# Antibody Fv replacements against an actinomycete GNAT acetyltransferase

The target was an acetyltransferase (GNAT) family protein from Actinomycetes.

Target sequence: MDTTTRAGARPTAPTDGTANGGATGTAAASDVPVWSEVRGGHLLSSDPSQIDVDRVYRWLSTDSYWAANRPRDIVERSLENSIALGVYRTDDQTQVAFARIVTDRATFGWLCDVYVDNDERGHGLGTWLAETARDLLADIGVLRIILATKDAHGVYAKAGFVPVARPDRWMEIDRRNTP

Starting Fv, with its heavy and light chains each numbered sequentially: VH: DVQLQESGPSLVKPSQTLSLTCSVTGDSVRSGSFSWIRKFPGNRLEYMGYVLGSGSRYYNPSLKSRISITRDTSKNQYYLDLNSVTTEDTATYYCANNKKFYWGQGTLVTVSA VL: DIVLTQSPATLSVTPGNSVSLSCRASQSVKTNLHWYQQKSHESPRLLIKYTVVRNSGIPSRFSGSGSGTDFTLSINSVETEDFGMYFCQQRYTRNQTFGGGTKLEIK

Computed backbone of the complex, before any changes:
Amino acid sequence: MDTTTRAGARPTAPTDGTANGGATGTAAASDVPVWSEVRGGHLLSSDPSQIDVDRVYRWLSTDSYWAANRPRDIVERSLENSIALGVYRTDDQTQVAFARIVTDRATFGWLCDVYVDNDERGHGLGTWLAETARDLLADIGVLRIILATKDAHGVYAKAGFVPVARPDRWMEIDRRNTP
Amino acid sequence: DVQLQESGPSLVKPSQTLSLTCSVTGDSVRSGSFSWIRKFPGNRLEYMGYVLGSGSRYYNPSLKSRISITRDTSKNQYYLDLNSVTTEDTATYYCANNKKFYWGQGTLVTVSA
Amino acid sequence: DIVLTQSPATLSVTPGNSVSLSCRASQSVKTNLHWYQQKSHESPRLLIKYTVVRNSGIPSRFSGSGSGTDFTLSINSVETEDFGMYFCQQRYTRNQTFGGGTKLEIK
């Protein structure tokens, strides 16, 4: 199983009587403010104009096994329809990490496609991305965030993620590996 | 490194379309994100919009009905079209790279009858 | 739109003295505030990004501070090449905005 590529593999389902898509007409895009934060020589930003699309495409389509062979037009369309987080070195502006939040900006968020460049691992960037996704969504009133991970539970636990309380309430149709 | 060069007419008549080209070297229009910004007489700056590496576009709401930003990745160029110009559109127009905060030299466009 | 108000409009200084330029936002932009210098007949040059990060090649006499709505660009020991226009930009919203500028001139 794909750890980072399976981030967000669990589909949204109503859990406590809250119906997905119940907010009629609320899908009107409101501008979500651009998050920016500098820590120790790194910038974390939700500014979509900072994203190095070539690098993200290569990371997801070539270096990740959960998104292997994802076409470039699919990566581009996913960026257009999500809140993207990037981490950048402040000295040369190189993008060193990425995360993607799928959200209606109202009822739920799905944190997925989390990738940290190999040379930058061990510096807490994954947790920083998760904390930022949590706080950005909280600022706009989104109360439910999910993710799936194969083996990074400790990273996300530091940001306050816990295993779903009722895994039996989650169902999926997954056609990515259907013959 | 990155170089941005604006080109296009210096004089445009009212009601016409202002069309400018930004030629990019040292960076990729396909993967990078780029903006148009203009400076009016009197030093007021206005952000006009951008095109992202993903292809997504944003336009300043005050210009939305008149503005188009497009790109040609094979020529490594991106473009500004501003329809139905008036004398109030007289300004120096800059193209800019968003990631590096880098601006071209600028080109003065005068809108005059 | 987020209005950025720069003060003073003009600042006269003797080379060697230190100065501070103000940018105030009509609402919080957190730290997404950037500073440029523009000399006559030149394009704007980035000095400081994200409130505090000095751009590559910018002398250490330039520094930035602030957060939220109140921001400062500081120039320690002004040099003759520092004279010109300075303006701030916010990128907190997609409809980015600029301040009206401060002209730094020799006293």
């Amino acid at each position: 199983m794909d750890t980072t590529t399976r981030a967000g593999a669990r589909p949204t389902a109503p859990t406590d009587g809250t119906a997905n898509g119940g907010a009629t007409g609320t899908a009107a895009a409101s501008d979500v403010p651009v998050w920016s934060e500098v820590r120790g020589g790194h910038l974390l930003s939700s500014d979509p104009s900072q994203i190095d699309v070539d690098r993200v495409y290569r990371w997801l389509s070539t270096d990740s096994y959960w998104a292997a062979n994802r076409p470039r037009d699919i990566v581009e369309r996913s960026l257009e329809n999500s809140i993207a987080l990037g981490v950048y070195r402040t000295d040369d502006q190189t993008q060193v990490a990425f995360a993607r939040i799928v959200t209606d900006r109202a009822t739920f968020g799905w944190l997925c496609d989390v990738y940290v460049d190999n040379d930058e691992r061990g510096h807490g960037l994954g947790t920083w991305l998760a904390e930022t996704a949590r706080d950005l969504l909280a600022d706009i009133g989104v109360l439910r965030i999910i993710l799936a991970t194969k083996d990074a539970h400790g990273v996300y636990a530091k940001a306050g993620f816990v295993p779903v309380a009722r895994p039996d309430r989650w169902m999926e149709i997954d056609r990515r590996n259907t013959p | 490194d990155v170089q941005l060069q604006e080109s296009g007419p210096s004089l445009v008549k009212p009601s016409q379309t202002l069309s400018l080209t930004c030629s990019v070297t040292g960076d990729s229009v396909r993967s990078g994100s780029f903006s148009w910004i203009r400076k009016f007489p009197g030093n007021r700056l206005e952000y006009m919009g951008y095109v992202l590496g993903s292809g997504s576009r944003y336009y300043n709401p005050s210009l939305k009905s008149r503005i188009s930003i497009t790109r040609d990745t094979s020529k490594n160029q991106y473009y500004l079209d501003l329809n139905s110009v008036t004398t109030e559109d007289t300004a120096t127009y800059y193209c800019a790279n968003n990631k590096k905060f880098y601006w071209g030299q600028g080109t003065l466009v005068t809108v005059s009858a | 739109d987020i209005v950025l108000t720069q003060s003073p409009a003009t600042l006269s200084v003797t080379p060697g003295n230190s100065v501070s330029l103000s940018c105030r936002a009509s609402q919080s932009v957190k730290t997404n505030l950037h500073w440029y210098q523009q000399k006559s007949h030149e394009s704007p040059r980035l000095l400081i990004k994200y409130t505090v990060v000095r751009n590559s090649g910018i002398p250490s006499r330039f520094s930035g501070s602030g957060s939220g709505t109140d921001f400062t660009l500081s120039i320690n020991s002004v040099e003759t090449e520092d004279f010109g226009m300075y303006f701030c930009q916010q990128r907190y919203t997609r409809n980015q905005t600029f301040g009206g500028g401060t002209k730094l001139e020799i006293k």

All structures here were predicted, and every outcome was computed from the modelled interface rather than measured.

## 1. Heavy S54T

Heavy S54T outperformed the starting design in silico and became the parent. In CDR-H2, serine had rested against the target's helical residues E76 and L79. Threonine kept those contacts and added packing and a hydrogen bond with target E80, perhaps because its methyl group filled space and oriented the hydroxyl. Elsewhere, heavy R30 gained a salt bridge to target D54, heavy S31 traded a hydrogen bond to D54 for bonds to target D52 and the V53 backbone, and light K30 lost its salt bridge to target D139.

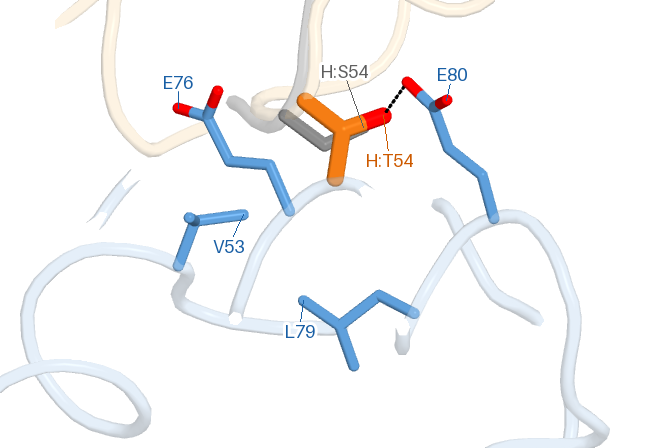
Heavy S54T, with the old side chain in gray, the new one in orange, and target V53, E76, L79 and E80 in blue. In every panel, a dashed line is a polar contact in that particular model; the text counts only contacts that most of the models share.

## 2. Heavy G55D/Y59W

The double mutant heavy G55D/Y59W underperformed the parent by a wide margin in silico. Neither glycine nor aspartate at heavy 55 held a stable target contact, while the ring at heavy 59, also in CDR-H2, moved from target G22 to A19. The pose shifted, and heavy S31 lost its hydrogen bonds to target D52 and the V53 and D54 backbone. Either the added charge near an acidic helix or the larger ring could have been responsible.

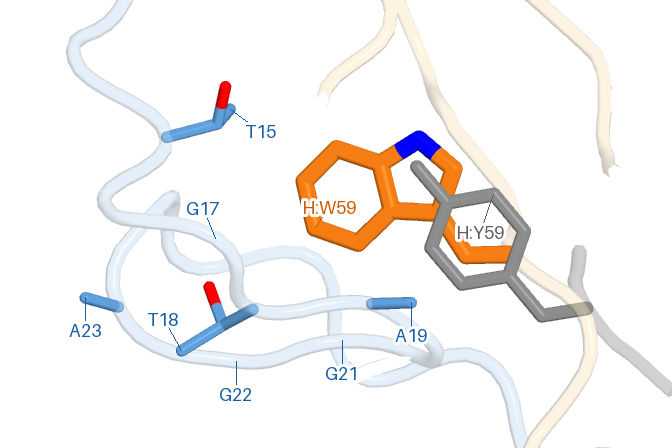
Heavy Y59W with target residues including T18, A19, G21 and G22.

## 3. Heavy S56G/K99N

Heavy S56G/K99N outperformed the parent in silico, and both replacements were carried forward alongside heavy S54T. In CDR-H2, serine's packing against target E80 gave way to a hydrogen bond from the glycine backbone. In CDR-H3, lysine had bonded to the backbone of target Q50 and Q93. The shorter asparagine, whose amide both donates and accepts hydrogen bonds, engaged those glutamines' side chains and lay against target Y88. As the pose adjusted, light K49 bonded to target Q93 and light Y50 to target Q50. The gain could not be assigned to either replacement alone.

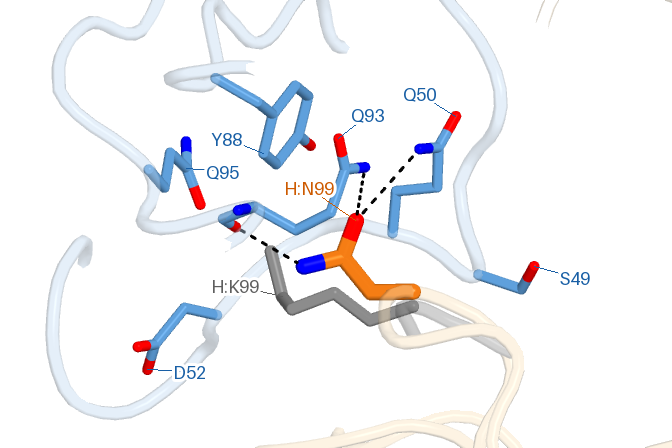
Heavy K99N with target residues including Q50, Y88 and Q93.

## 4. Heavy S28R

Heavy S28R performed about as well as the parent in silico and was not kept. This CDR-H1 serine had only grazed target D54, whereas arginine formed a salt bridge with it. However, heavy R30 lost its packing against target R72, as did light V53 against target T90, which may have cancelled any benefit.

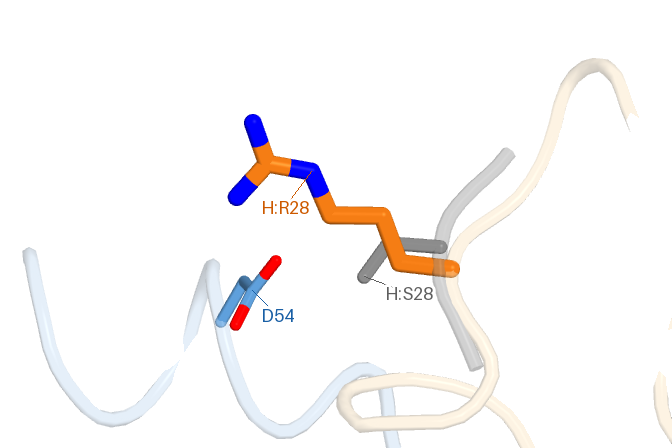
Heavy S28R with target D54.

## 5. Light T31N

The replacement light T31N made little difference in silico, so the parent stood. Threonine in CDR-L1 had scarcely reached target S36, while asparagine packed against it and formed a hydrogen bond. Such a bond may do little more than replace one made with water.

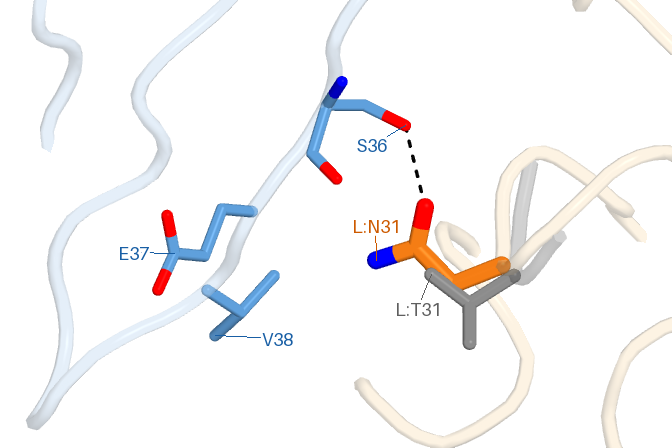
Light T31N with target S36, E37 and V38.

## 6. Heavy T54A/N99L

With heavy T54A/N99L, the design greatly underperformed the parent in silico. Alanine still touched target E76 and L79 but let go of E80. Leucine still lay against target Q50 and Y88, but asparagine's hydrogen bonds to Q50 and Q93 vanished. The bonds from heavy N98 to target S49 and from light K49 to target Q93 went too. Packing alone seemed insufficient, though the cost of each replacement was not separated.

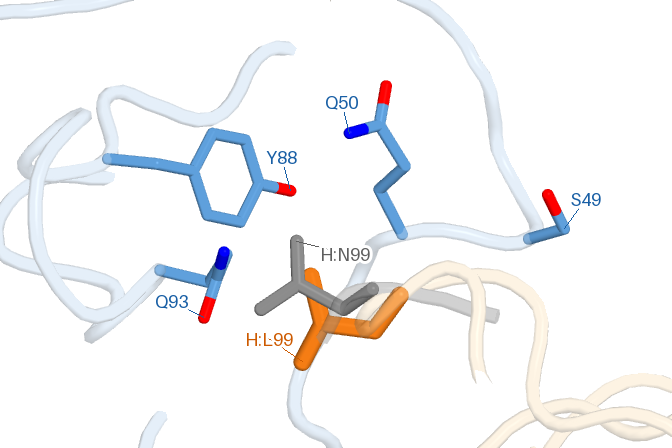
Heavy N99L with target S49, Q50, Y88 and Q93.

## 7. Light Y50M

Light Y50M underperformed the parent in silico. Methionine in CDR-L2 covered the same target strand residues, S36, V38 and L43, but lacked tyrosine's hydrogen bond to target Q50. Heavy N99 also lost its bond to the Q50 side chain and its packing against target Y88, suggesting that the tyrosine helped organize the neighbouring polar network.

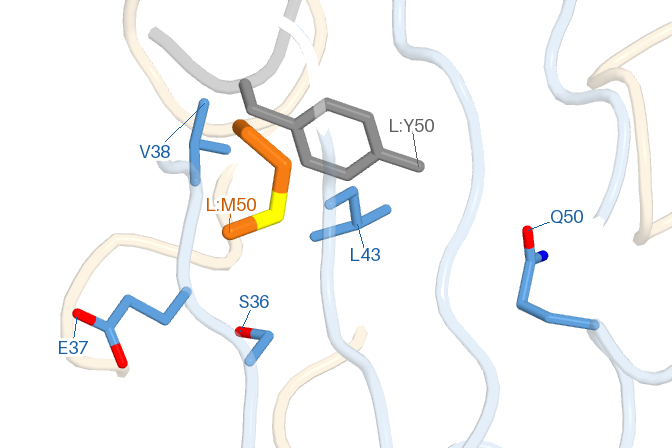
Light Y50M with target S36, E37, V38, L43 and Q50.

## 8. Heavy G55Y

In silico, heavy G55Y severely underperformed the parent. Glycine had only brushed target E80, whereas tyrosine spread across target D73, E76, R77 and E80 and hydrogen-bonded to D73. But the pose moved, and packing was lost between heavy L52 and target P48 and S49, and between heavy T54 and target E76. The ring apparently made its contacts at the expense of the rest of CDR-H2.

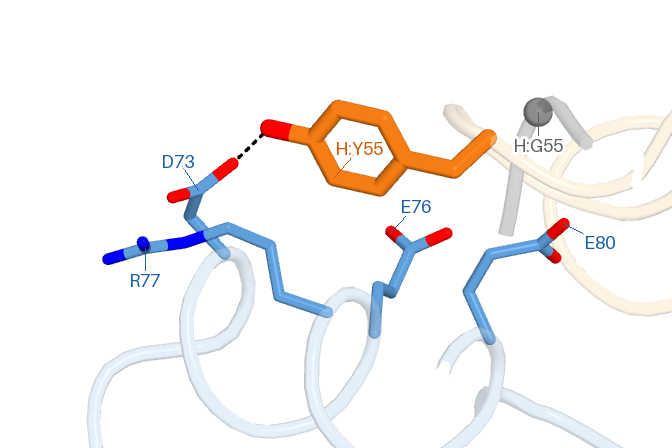
Heavy G55Y with target D73, E76, R77 and E80, the old binder superposed on the new pose.

## 9. Heavy R30H

The heavy R30H mutant roughly matched the parent in silico and was set aside. Arginine in CDR-H1 had packed against target R72 despite their like charges, and bonded to it through its own backbone. Histidine kept both interactions, removed the charge pairing and added a hydrogen bond. The apparent repulsion had probably cost little.

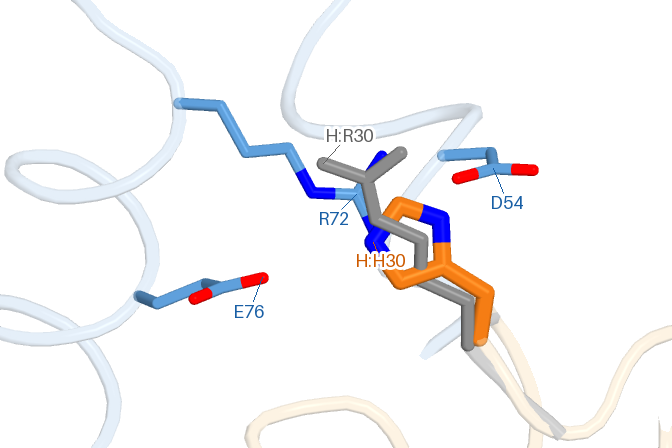
Heavy R30H with target D54, R72 and E76, the old binder superposed on the new pose.

## 10. Heavy L52D/G53K

Heavy L52D/G53K underperformed drastically in silico. In the parent's CDR-H2, leucine had sat against target P48 and S49, and glycine had lightly touched target V53 and E76. The mutant could not be placed reliably, so its contacts were unknown. Burying a carboxylate or crowding a lysine into glycine's space could each have disrupted the fit.

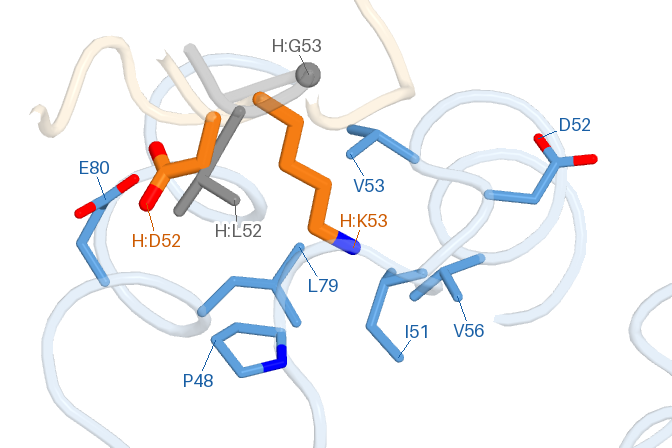
Heavy L52D/G53K superposed on the parent's pose, with target residues including P48, V53, L79 and E80.

## 11. Heavy G56S/light Y50E

Combining heavy G56S with light Y50E gave a mutant that underperformed the parent in silico. The restored serine bonded to target E80 through its side chain instead of its backbone. Glutamate kept the strand packing and bonded to target S36, but not to Q50. Heavy N99 loosened much as it had with light Y50M, hinting at the tyrosine's loss as a cause, although heavy G56S may have contributed.

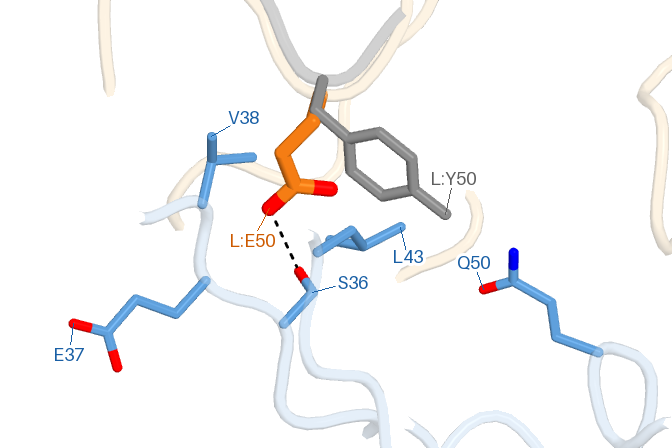
Light Y50E with target S36, E37, V38, L43 and Q50.

## 12. Heavy R30K

Heavy R30K came out about level with the parent in silico and was not adopted. Lysine reproduced arginine's backbone hydrogen bond, packing and like-charge proximity with target R72. Together with the histidine result, this suggested that the shared contacts mattered more than charge.

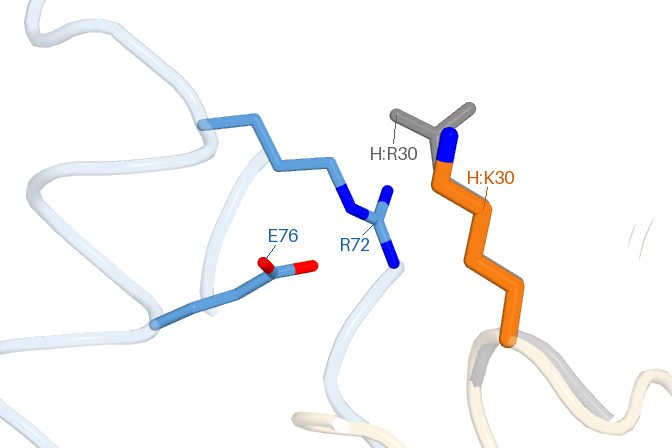
Heavy R30K with target R72 and E76.

## 13. Heavy S31L

The single replacement heavy S31L underperformed the parent by a large margin in silico. This CDR-H1 serine had nestled at the start of a target helix, bonding to D52 and the backbone of V53 and D54. A small hydroxyl suits the exposed backbone amides of such a site. Leucine yielded no dependable model of the complex, plausibly because it was both too bulky and unable to make the side-chain bonds.

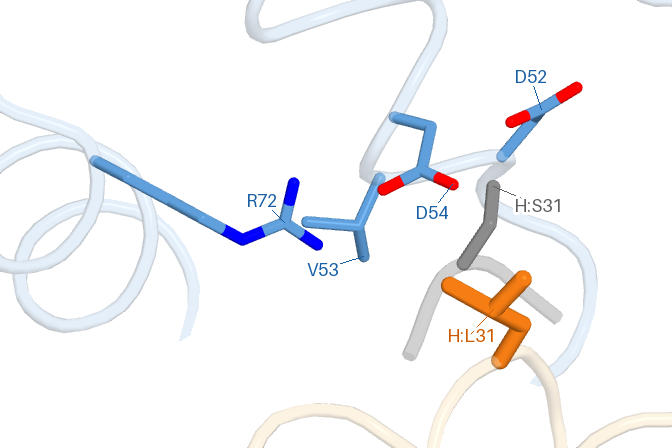
Heavy S31L with target D52, V53, D54 and R72.

## 14. Heavy S31A/light Y50H

Heavy S31A/light Y50H underperformed the parent in silico. Alanine retained the backbone bond to target V53 and the packing on D54, but lost the hydroxyl's bonds. Histidine lay against target V38 and L43 and bonded to S36 instead of Q50, while heavy N99 lost its contact with target Y88 and a bond to Q93. Either replacement could have hurt. The setback was milder than with heavy S31L, consistent with limited room at that position.

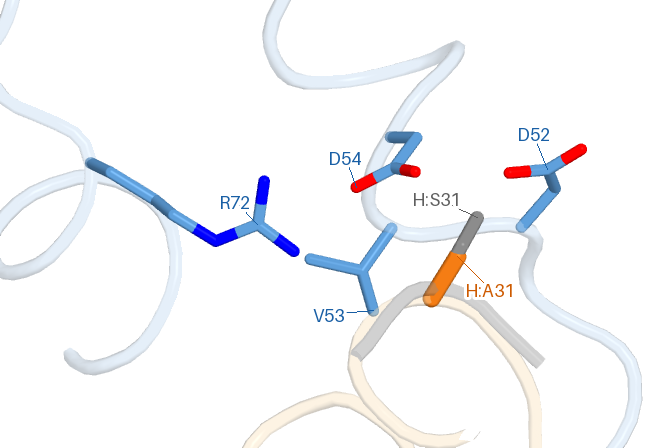
Heavy S31A with target D52, V53, D54 and R72.

## 15. Light Y92L

The parent outperformed light Y92L in silico. In CDR-L3, leucine preserved tyrosine's packing on target P33 and its backbone bond with V34, so the local contacts did not explain the decline. Farther away, heavy N99 lost its packing on target Y88, although heavy R30 and S33 gained polar contacts.

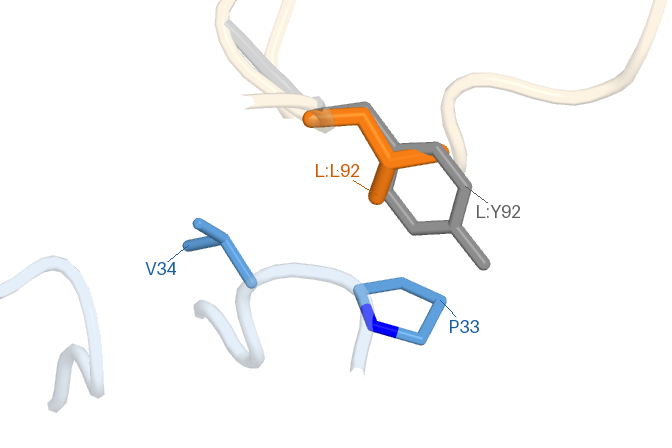
Light Y92L with target P33 and V34.

## The resulting design and what the predictions favored

The best design carried heavy S54T/S56G/K99N with an unchanged light chain. It far outperformed the starting Fv in silico, and its interface was predicted with confidence.

Final Fv: VH: DVQLQESGPSLVKPSQTLSLTCSVTGDSVRSGSFSWIRKFPGNRLEYMGYVLGTGGRYYNPSLKSRISITRDTSKNQYYLDLNSVTTEDTATYYCANNNKFYWGQGTLVTVSA VL: DIVLTQSPATLSVTPGNSVSLSCRASQSVKTNLHWYQQKSHESPRLLIKYTVVRNSGIPSRFSGSGSGTDFTLSINSVETEDFGMYFCQQRYTRNQTFGGGTKLEIK

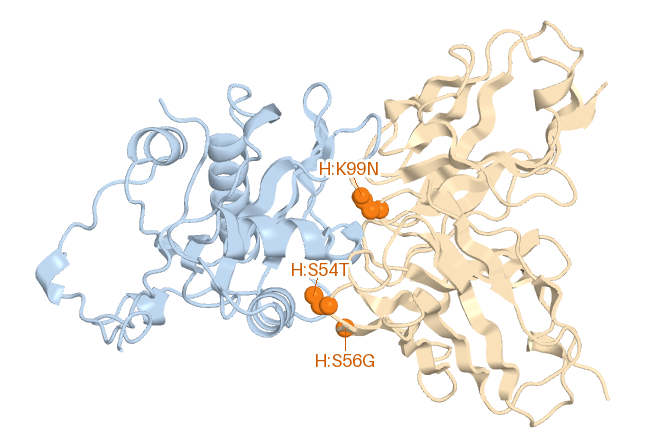
The final complex, with the target in pale blue, the binder in pale orange and the side chains changed by heavy S54T/S56G/K99N as orange spheres.

The predictions favored a compact CDR-H2, with leucine at heavy 52 on target P48 and S49, threonine at heavy 54 against the helix bearing E76, L79 and E80, and glycines at heavy 55 and 56. They also favored short polar side chains in hydrogen-bond networks: serine at heavy 31 for target D52 to D54, and asparagine at heavy 99 for target Q50, Y88 and Q93. The preferences at heavy 52, 56 and 99 rested only on paired replacements.

On the light chain, tyrosine was preferred at 50, where it combined strand packing with a bond to target Q50, and at 92, against target P33. Heavy 30 tolerated histidine or lysine, and extra polar contacts at heavy 28 or light 31 brought no clear gain. The predictions disfavored added bulk or charge in the CDR-H2 turn, a large hydrophobic residue at heavy 31, and replacements that kept the packing around target Q50 while giving up its hydrogen bonds.